The target is an MmcQ/YjbR family DNA-binding protein from Bacteroidales.

Target sequence: MVIFTESLNIEEVRDYCLAKPFVTEDMPFGDGYVTFRIAGKIFCCLPLARGRIVQLKWNPDEFDDVVETYSYVCQAWHWHKRHMIQFDFDESPIPDSVVQMLIDRSYQYVKGRLTKRQKAELGL

Starting nanobody, numbered sequentially: QVQLQESGGGLVQAGGSLRLSCAASGRTFSINVMGWFRQAPGKEREFVATIYLSNDNIYYTDSVKGRFTISRDNAKNTVYLQMNSLKPDDTAVYYCAASDSPYADYNDPVDYDYWGQGTQVTVSS

Backbone model:
Amino acid sequence: MVIFTESLNIEEVRDYCLAKPFVTEDMPFGDGYVTFRIAGKIFCCLPLARGRIVQLKWNPDEFDDVVETYSYVCQAWHWHKRHMIQFDFDESPIPDSVVQMLIDRSYQYVKGRLTKRQKAELGL
Amino acid sequence: QVQLQESGGGLVQAGGSLRLSCAASGRTFSINVMGWFRQAPGKEREFVATIYLSNDNIYYTDSVKGRFTISRDNAKNTVYLQMNSLKPDDTAVYYCAASDSPYADYNDPVDYDYWGQGTQVTVSS
Repeated sequence: MVIFTESLNIEEVRDYCLAKPFVTEDMPFGDGYVTFRIAGKIFCCLPLARGRIVQLKWNPDEFDDVVETYSYVCQAWHWHKRHMIQFDFDESPIPDSVVQMLIDRSYQYVKGRLTKRQKAELGL
Repeated sequence: QVQLQESGGGLVQAGGSLRLSCAASGRTFSINVMGWFRQAPGKEREFVATIYLSNDNIYYTDSVKGRFTISRDNAKNTVYLQMNSLKPDDTAVYYCAASDSPYADYNDPVDYDYWGQGTQVTVSS
């Protein structure tokens, strides 16, 4: 499936998130933050009013590694905890494969933290 | 540092009501989200109700909608959970939780920075 002939944009990130199993989209904060959830838990946020930024839920045990490996990844704004990372397409070109990998790792992290009941309901 | 203290738990007959309170103390100016979780014996902690303090957006888990009401004091250091039409399935330890982030996921415990010790609610049939 070839959908990207240029750098990923915010709309393509949205589509990538929505294509994953069990993903829903909502705006729980009322200020232009679009969120993507697996079984009701957020793994990705797009703060549309603030720029071309992607924020991803992240395993805090892996935070130092990801920010050291990718110079364009940092702690997410308004999140003073190591539970969210972000990157900004306006500050650095980012390879499509890295964007997708970071989204995938975020999705898998949150999926792994679903309750036993939630996993059973989804056949996981 | 923020400290959360729950009160108002107890034993009640099915169909009855209880009102839980959670008083926050310490550096409370940093709190942007407050909510309630519960944990029944042998089960995982689950989301009940949350209020976002900046805009008063309120979210409930489906099983309590129409029965439970979260509210806050005008002083903004205390939240309440009014629990009506209680059922035996509501029996649990109820925990108050709070987050410094205005963007905490209301139903994800890892997004809450501060937790109370819990208050037992027991609903007899």

All binding outcomes here are predictions drawn from computed structures of the complex, and nothing is measured.

What happens when the binder's CDR2 loop receives N57R?

Result: Predicted binding is about the same, so the starting design remains the running best. Asparagine and arginine alike only graze the target loop at P28, F29 and G30, which suggests that the added length and charge find little to engage.

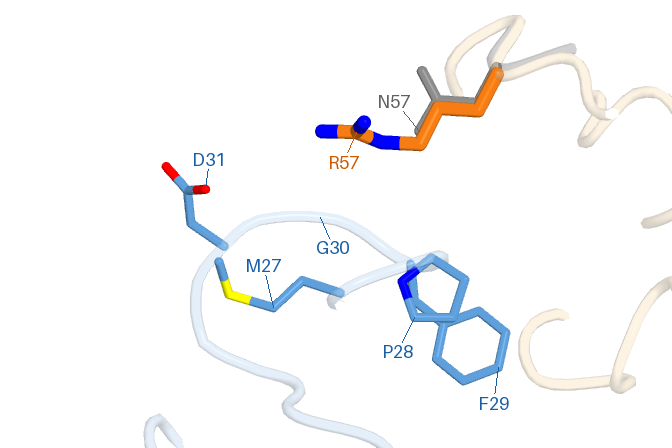
N57R near target M27 through D31, with the old side chain gray, the new one orange and target residues blue. Throughout, dashed lines are the polar contacts of just the one model drawn; a bond that most other predictions lack is treated as absent in the text.

How does the CDR3 double mutant N107P, D108T fare?

Result: It is strongly disfavored by the calculation and is dropped. Binder N107 hydrogen-bonds to the backbone of target G40, while binder D108 rests against target K41 and forms salt bridges with K57 and R113. Neither replacement holds a contact, and the binder's framework residues E44 and E46 also lose theirs. Either mutation could be responsible.

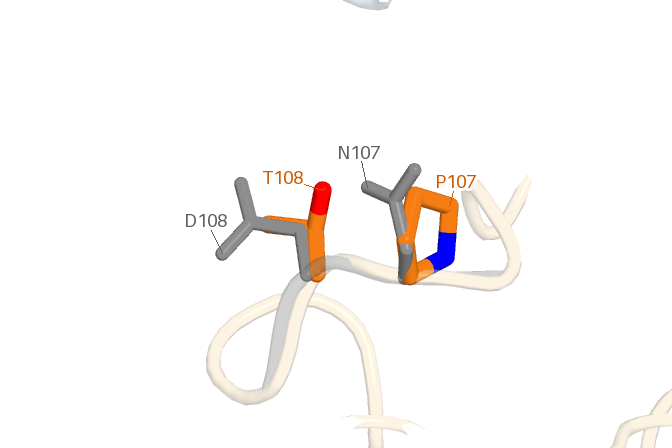
N107P and D108T, with the old binder laid onto the new pose.

What does removing a CDR3 charge through D113Q do?

Result: Computed binding goes up, and this mutant becomes the running best. The aspartate's salt bridge to target K81 gives way to glutamine packing against target H80. Binder S101 and P102 also settle against target W79 and H78, respectively, so a closer fit along this loop may outweigh the lost charge pair.

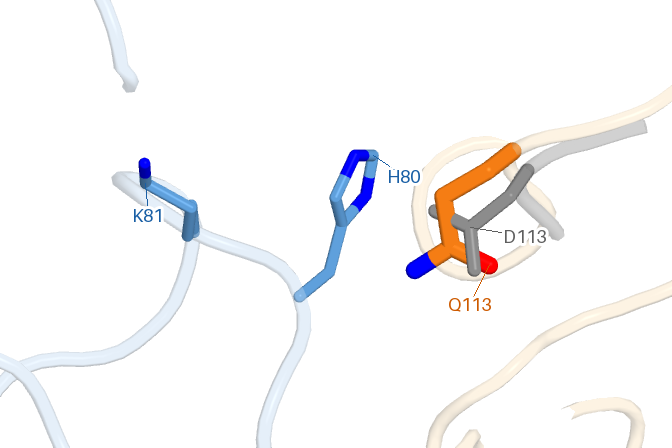
D113Q beside target H80 and K81.

What follows from combining Y59F in CDR2 with D108H in CDR3?

Result: The predicted loss is large, and neither mutation is kept. Phenylalanine packs against target P28, which the tyrosine only brushes in the running best. Histidine, however, keeps none of the aspartate's contacts with target K41, K57 and R113, and the binder shifts position. Losing a negative charge at this basic patch is a plausible cause, though the pair does not isolate it.

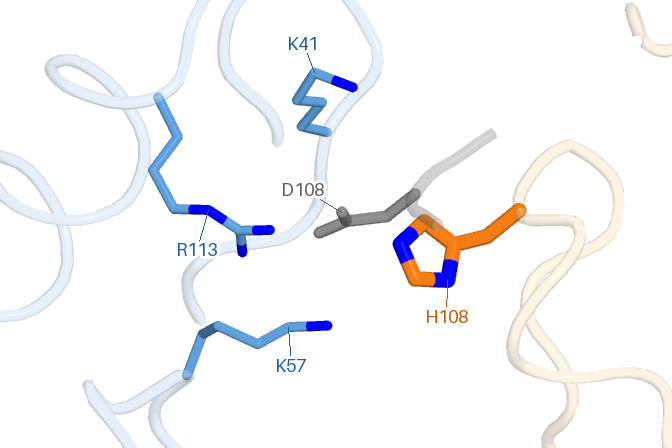
D108H with target K41, K57 and R113.

Does the extra methylene of V110I in CDR3 matter?

Result: The mutant ranks about level with the running best, so valine stays. Both side chains lie against target H83 and R113. The backbone hydrogen bond from this position to target H80 disappears, while binder Q113 gains a bond to the same histidine, perhaps an even trade.

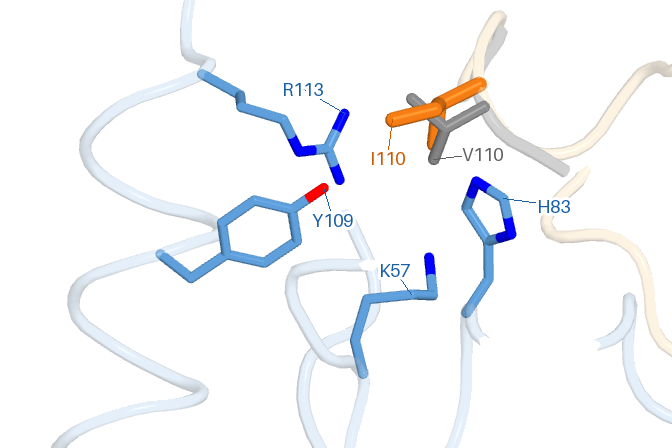
V110I among target K57, H83, Y109 and R113.

How does the calculation respond to N55S in CDR2?

Result: It shows no clear preference, and the running best stands. Neither asparagine nor serine holds a lasting contact with the target here, so the swap appears to have little to disturb.

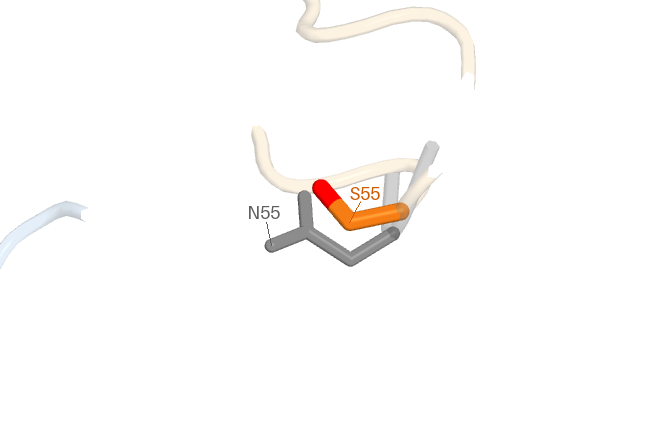
A close view of N55S on the binder.

What if N57R in CDR2 is paired with S101K in CDR3?

Result: Predicted binding is stronger, and both mutations join the running best. Serine packs against target W79 alone, whereas the longer lysine lies along H78, W79 and H80. Binder Y103 also gains a backbone-to-backbone hydrogen bond with target H78. The arginine still only skims the target and made little difference alone, so lysine is the likelier contributor, although it is not tested separately.

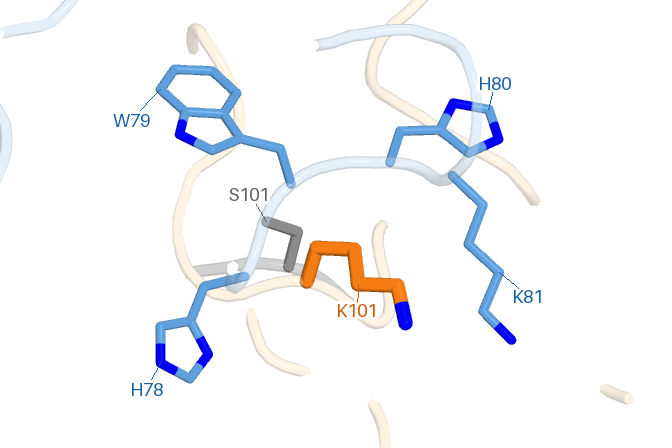
S101K alongside target H78, W79, H80 and K81.

What comes of trading a ring for an aliphatic side chain with Y103I in CDR3?

Result: Computed binding goes down sharply, and tyrosine is retained. The tyrosine nestles among target F29, Y33, H78 and W79, hydrogen-bonding to Y33 and pairing its backbone with that of H78. Isoleucine makes only glancing contact with F29 and W79. Being shorter and branched next to the backbone, it probably cannot reach into this aromatic pocket.

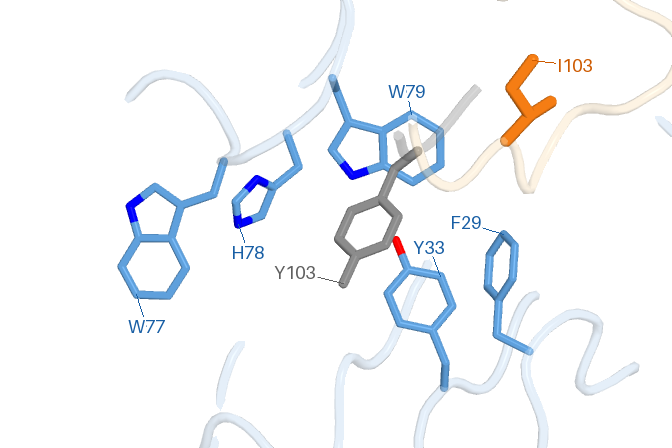
Y103I with target F29, Y33, W77, H78 and W79.

What is the effect of Y106G, which removes a CDR3 side chain altogether?

Result: The mutant ranks higher and becomes the running best. Tyrosine leans on target R37, and glycine supplies no contact in its place. Elsewhere, binder E46 gains a salt bridge to target R117, and binder Y52 and N55 engage target P28. The local contacts do not explain the gain, but less bulk or a more flexible backbone may let the rest of the binder seat better.

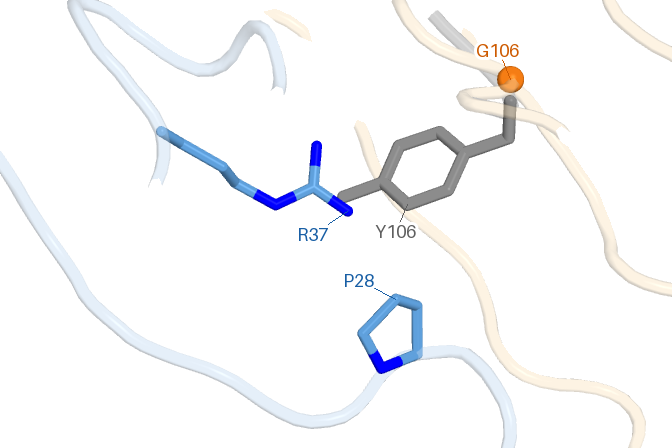
Y106G near target P28 and R37.

How do two hydrophobic replacements fare, N55F in CDR2 and D105V in CDR3?

Result: Predicted binding is far weaker, and both are discarded. In the running best, binder N55 hydrogen-bonds to the backbone of target P28. Binder D105 forms a salt bridge with target R37 and both packs against target I42 and hydrogen-bonds to its backbone. Neither new side chain can offer such polar bonds, but the mutant cannot be placed reliably on the target, so its contacts are unknown.

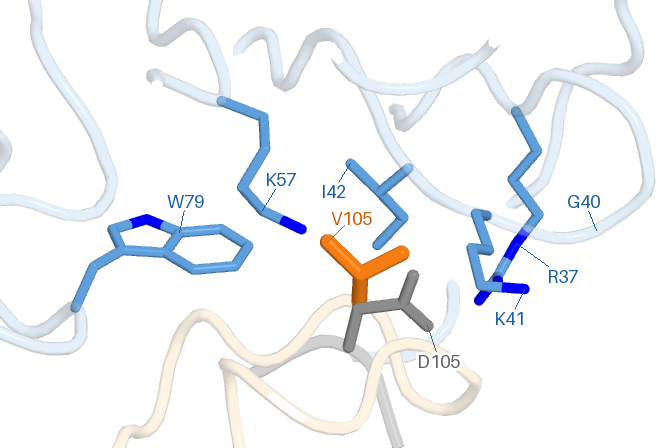
D105V laid onto the earlier design's pose, with target R37, G40, K41, I42, K57 and W79.

What does D108E do, lengthening a CDR3 side chain while keeping its charge?

Result: The calculation heavily disfavors it, so aspartate stays. Aspartate bridges to target K57 and R113 while resting against K41. Glutamate instead bridges to K41 and R113, giving up K57. Charge alone appears insufficient, and this patch seems to need the carboxylate at the shorter reach.

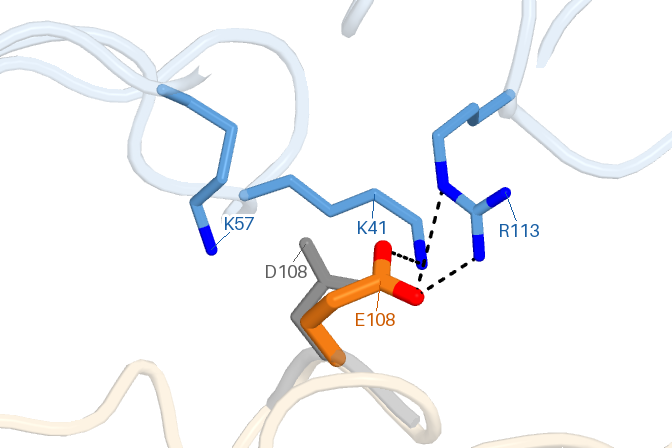
D108E facing target K41, K57 and R113.

Does releasing a proline's backbone constraint with P102N in CDR3 change anything?

Result: Computed binding hardly moves, and the mutation is not carried forward. Both residues sit against target H78. Asparagine adds a backbone-to-backbone hydrogen bond with it, a reminder that an extra modeled bond need not bring a gain.

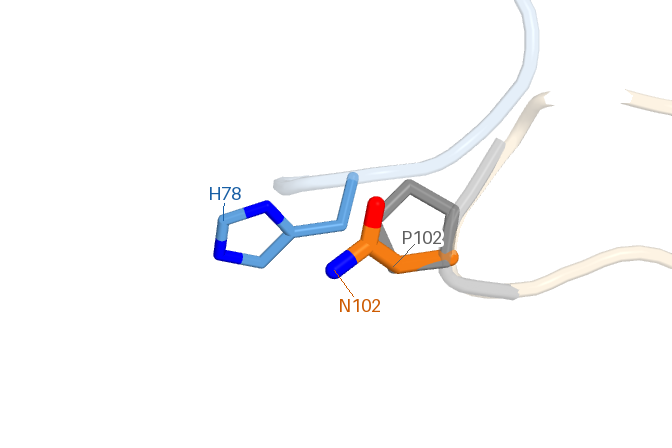
P102N next to target H78.

What happens with the single CDR3 mutation D105I?

Result: This mutant ranks far lower than the running best and is set aside. The salt bridge to target R37 and the hydrogen bond to the target's I42 backbone vanish, leaving isoleucine in faint contact with R37, I42 and W79. The site apparently depends on the aspartate's polar bonds, which also makes D105V a suspect in the earlier double mutant.

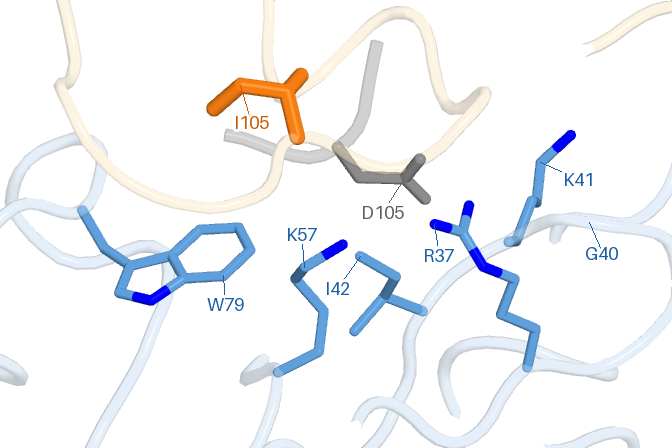
D105I among target R37, G40, K41, I42, K57 and W79.

How does the target's aromatic pocket respond to the binder mutation Y103R?

Result: There is neither a clear predicted gain nor a loss, and tyrosine stays. Arginine lacks the hydrogen bond to target Y33, but preserves the packing against F29, Y33, H78 and W79 and the backbone bond with H78. Its long chain and flat guanidinium group can apparently stand in for the ring.

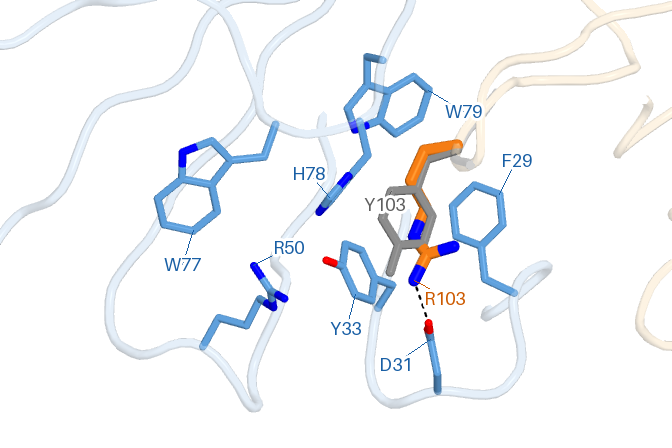
Y103R with target F29, Y33, R50, H78 and W79.

And what of K101Y together with Y103L in CDR3?

Result: The pair ranks about the same, leaving the running best unchanged. Like the lysine, binder Y101 lies against target W79 and H80. It adds a hydrogen bond to H80, while binder V110 and Q113 each lose a contact there. Leucine keeps the pocket packing and the backbone bond to target H78, though not the bond to Y33. Its contrast with isoleucine suggests that shape matters more than aromaticity, although K101Y could be masking a cost.

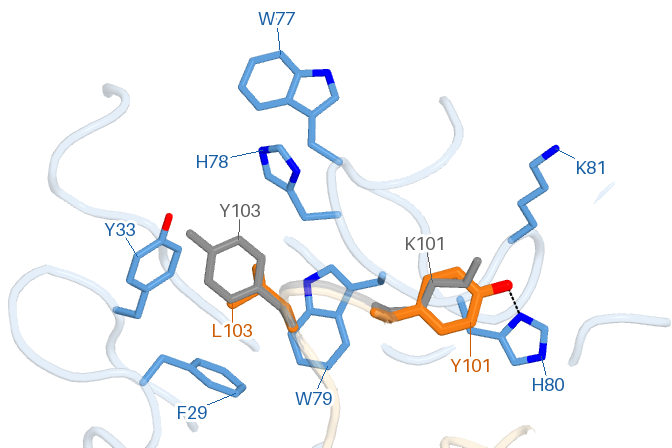
K101Y and Y103L with target F29, Y33 and W77 through K81.

The best design overall carries N57R, S101K, Y106G and D113Q. Its predicted binding is far stronger than that of the starting nanobody, and its interface is modeled with confidence.

Final sequence: QVQLQESGGGLVQAGGSLRLSCAASGRTFSINVMGWFRQAPGKEREFVATIYLSNDRIYYTDSVKGRFTISRDNAKNTVYLQMNSLKPDDTAVYYCAASDKPYADGNDPVDYQYWGQGTQVTVSS

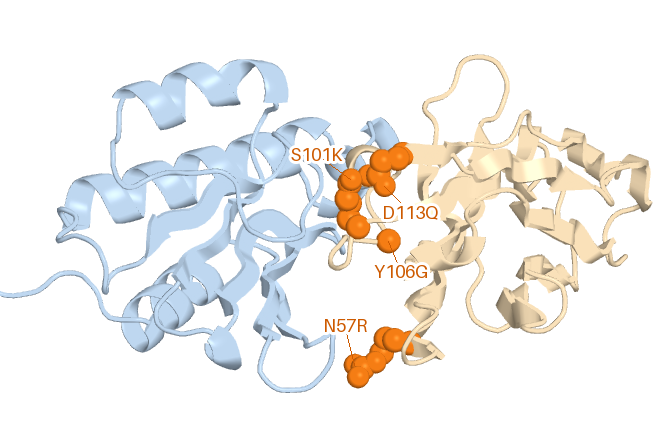
The whole final complex, with the target pale blue, the binder pale orange and the side chains that differ from the start as orange spheres.

Against this target, the predictions favor an interface carried by CDR3. They call for aspartate at binder position 105, facing target R37 and the I42 backbone, and at binder position 108, facing target K41, K57 and R113. Binder position 103 needs a side chain that reaches into the pocket of target F29, Y33, H78 and W79. Tyrosine and arginine both serve, as does leucine in the company of K101Y.

Around these anchors, the calculation prefers glutamine at binder position 113 and glycine at 106, and probably a long side chain at 101 to lie against target W79 and H80. CDR2 rests along target D26 through F29, and binder E44 and E46 meet target T115 through R117. The single mutations tried at binder positions 55, 57, 102 and 110 make little difference. The predictions argue against a hydrophobic residue at binder position 105, isoleucine at 103, and replacing the aspartate at 108, even with glutamate.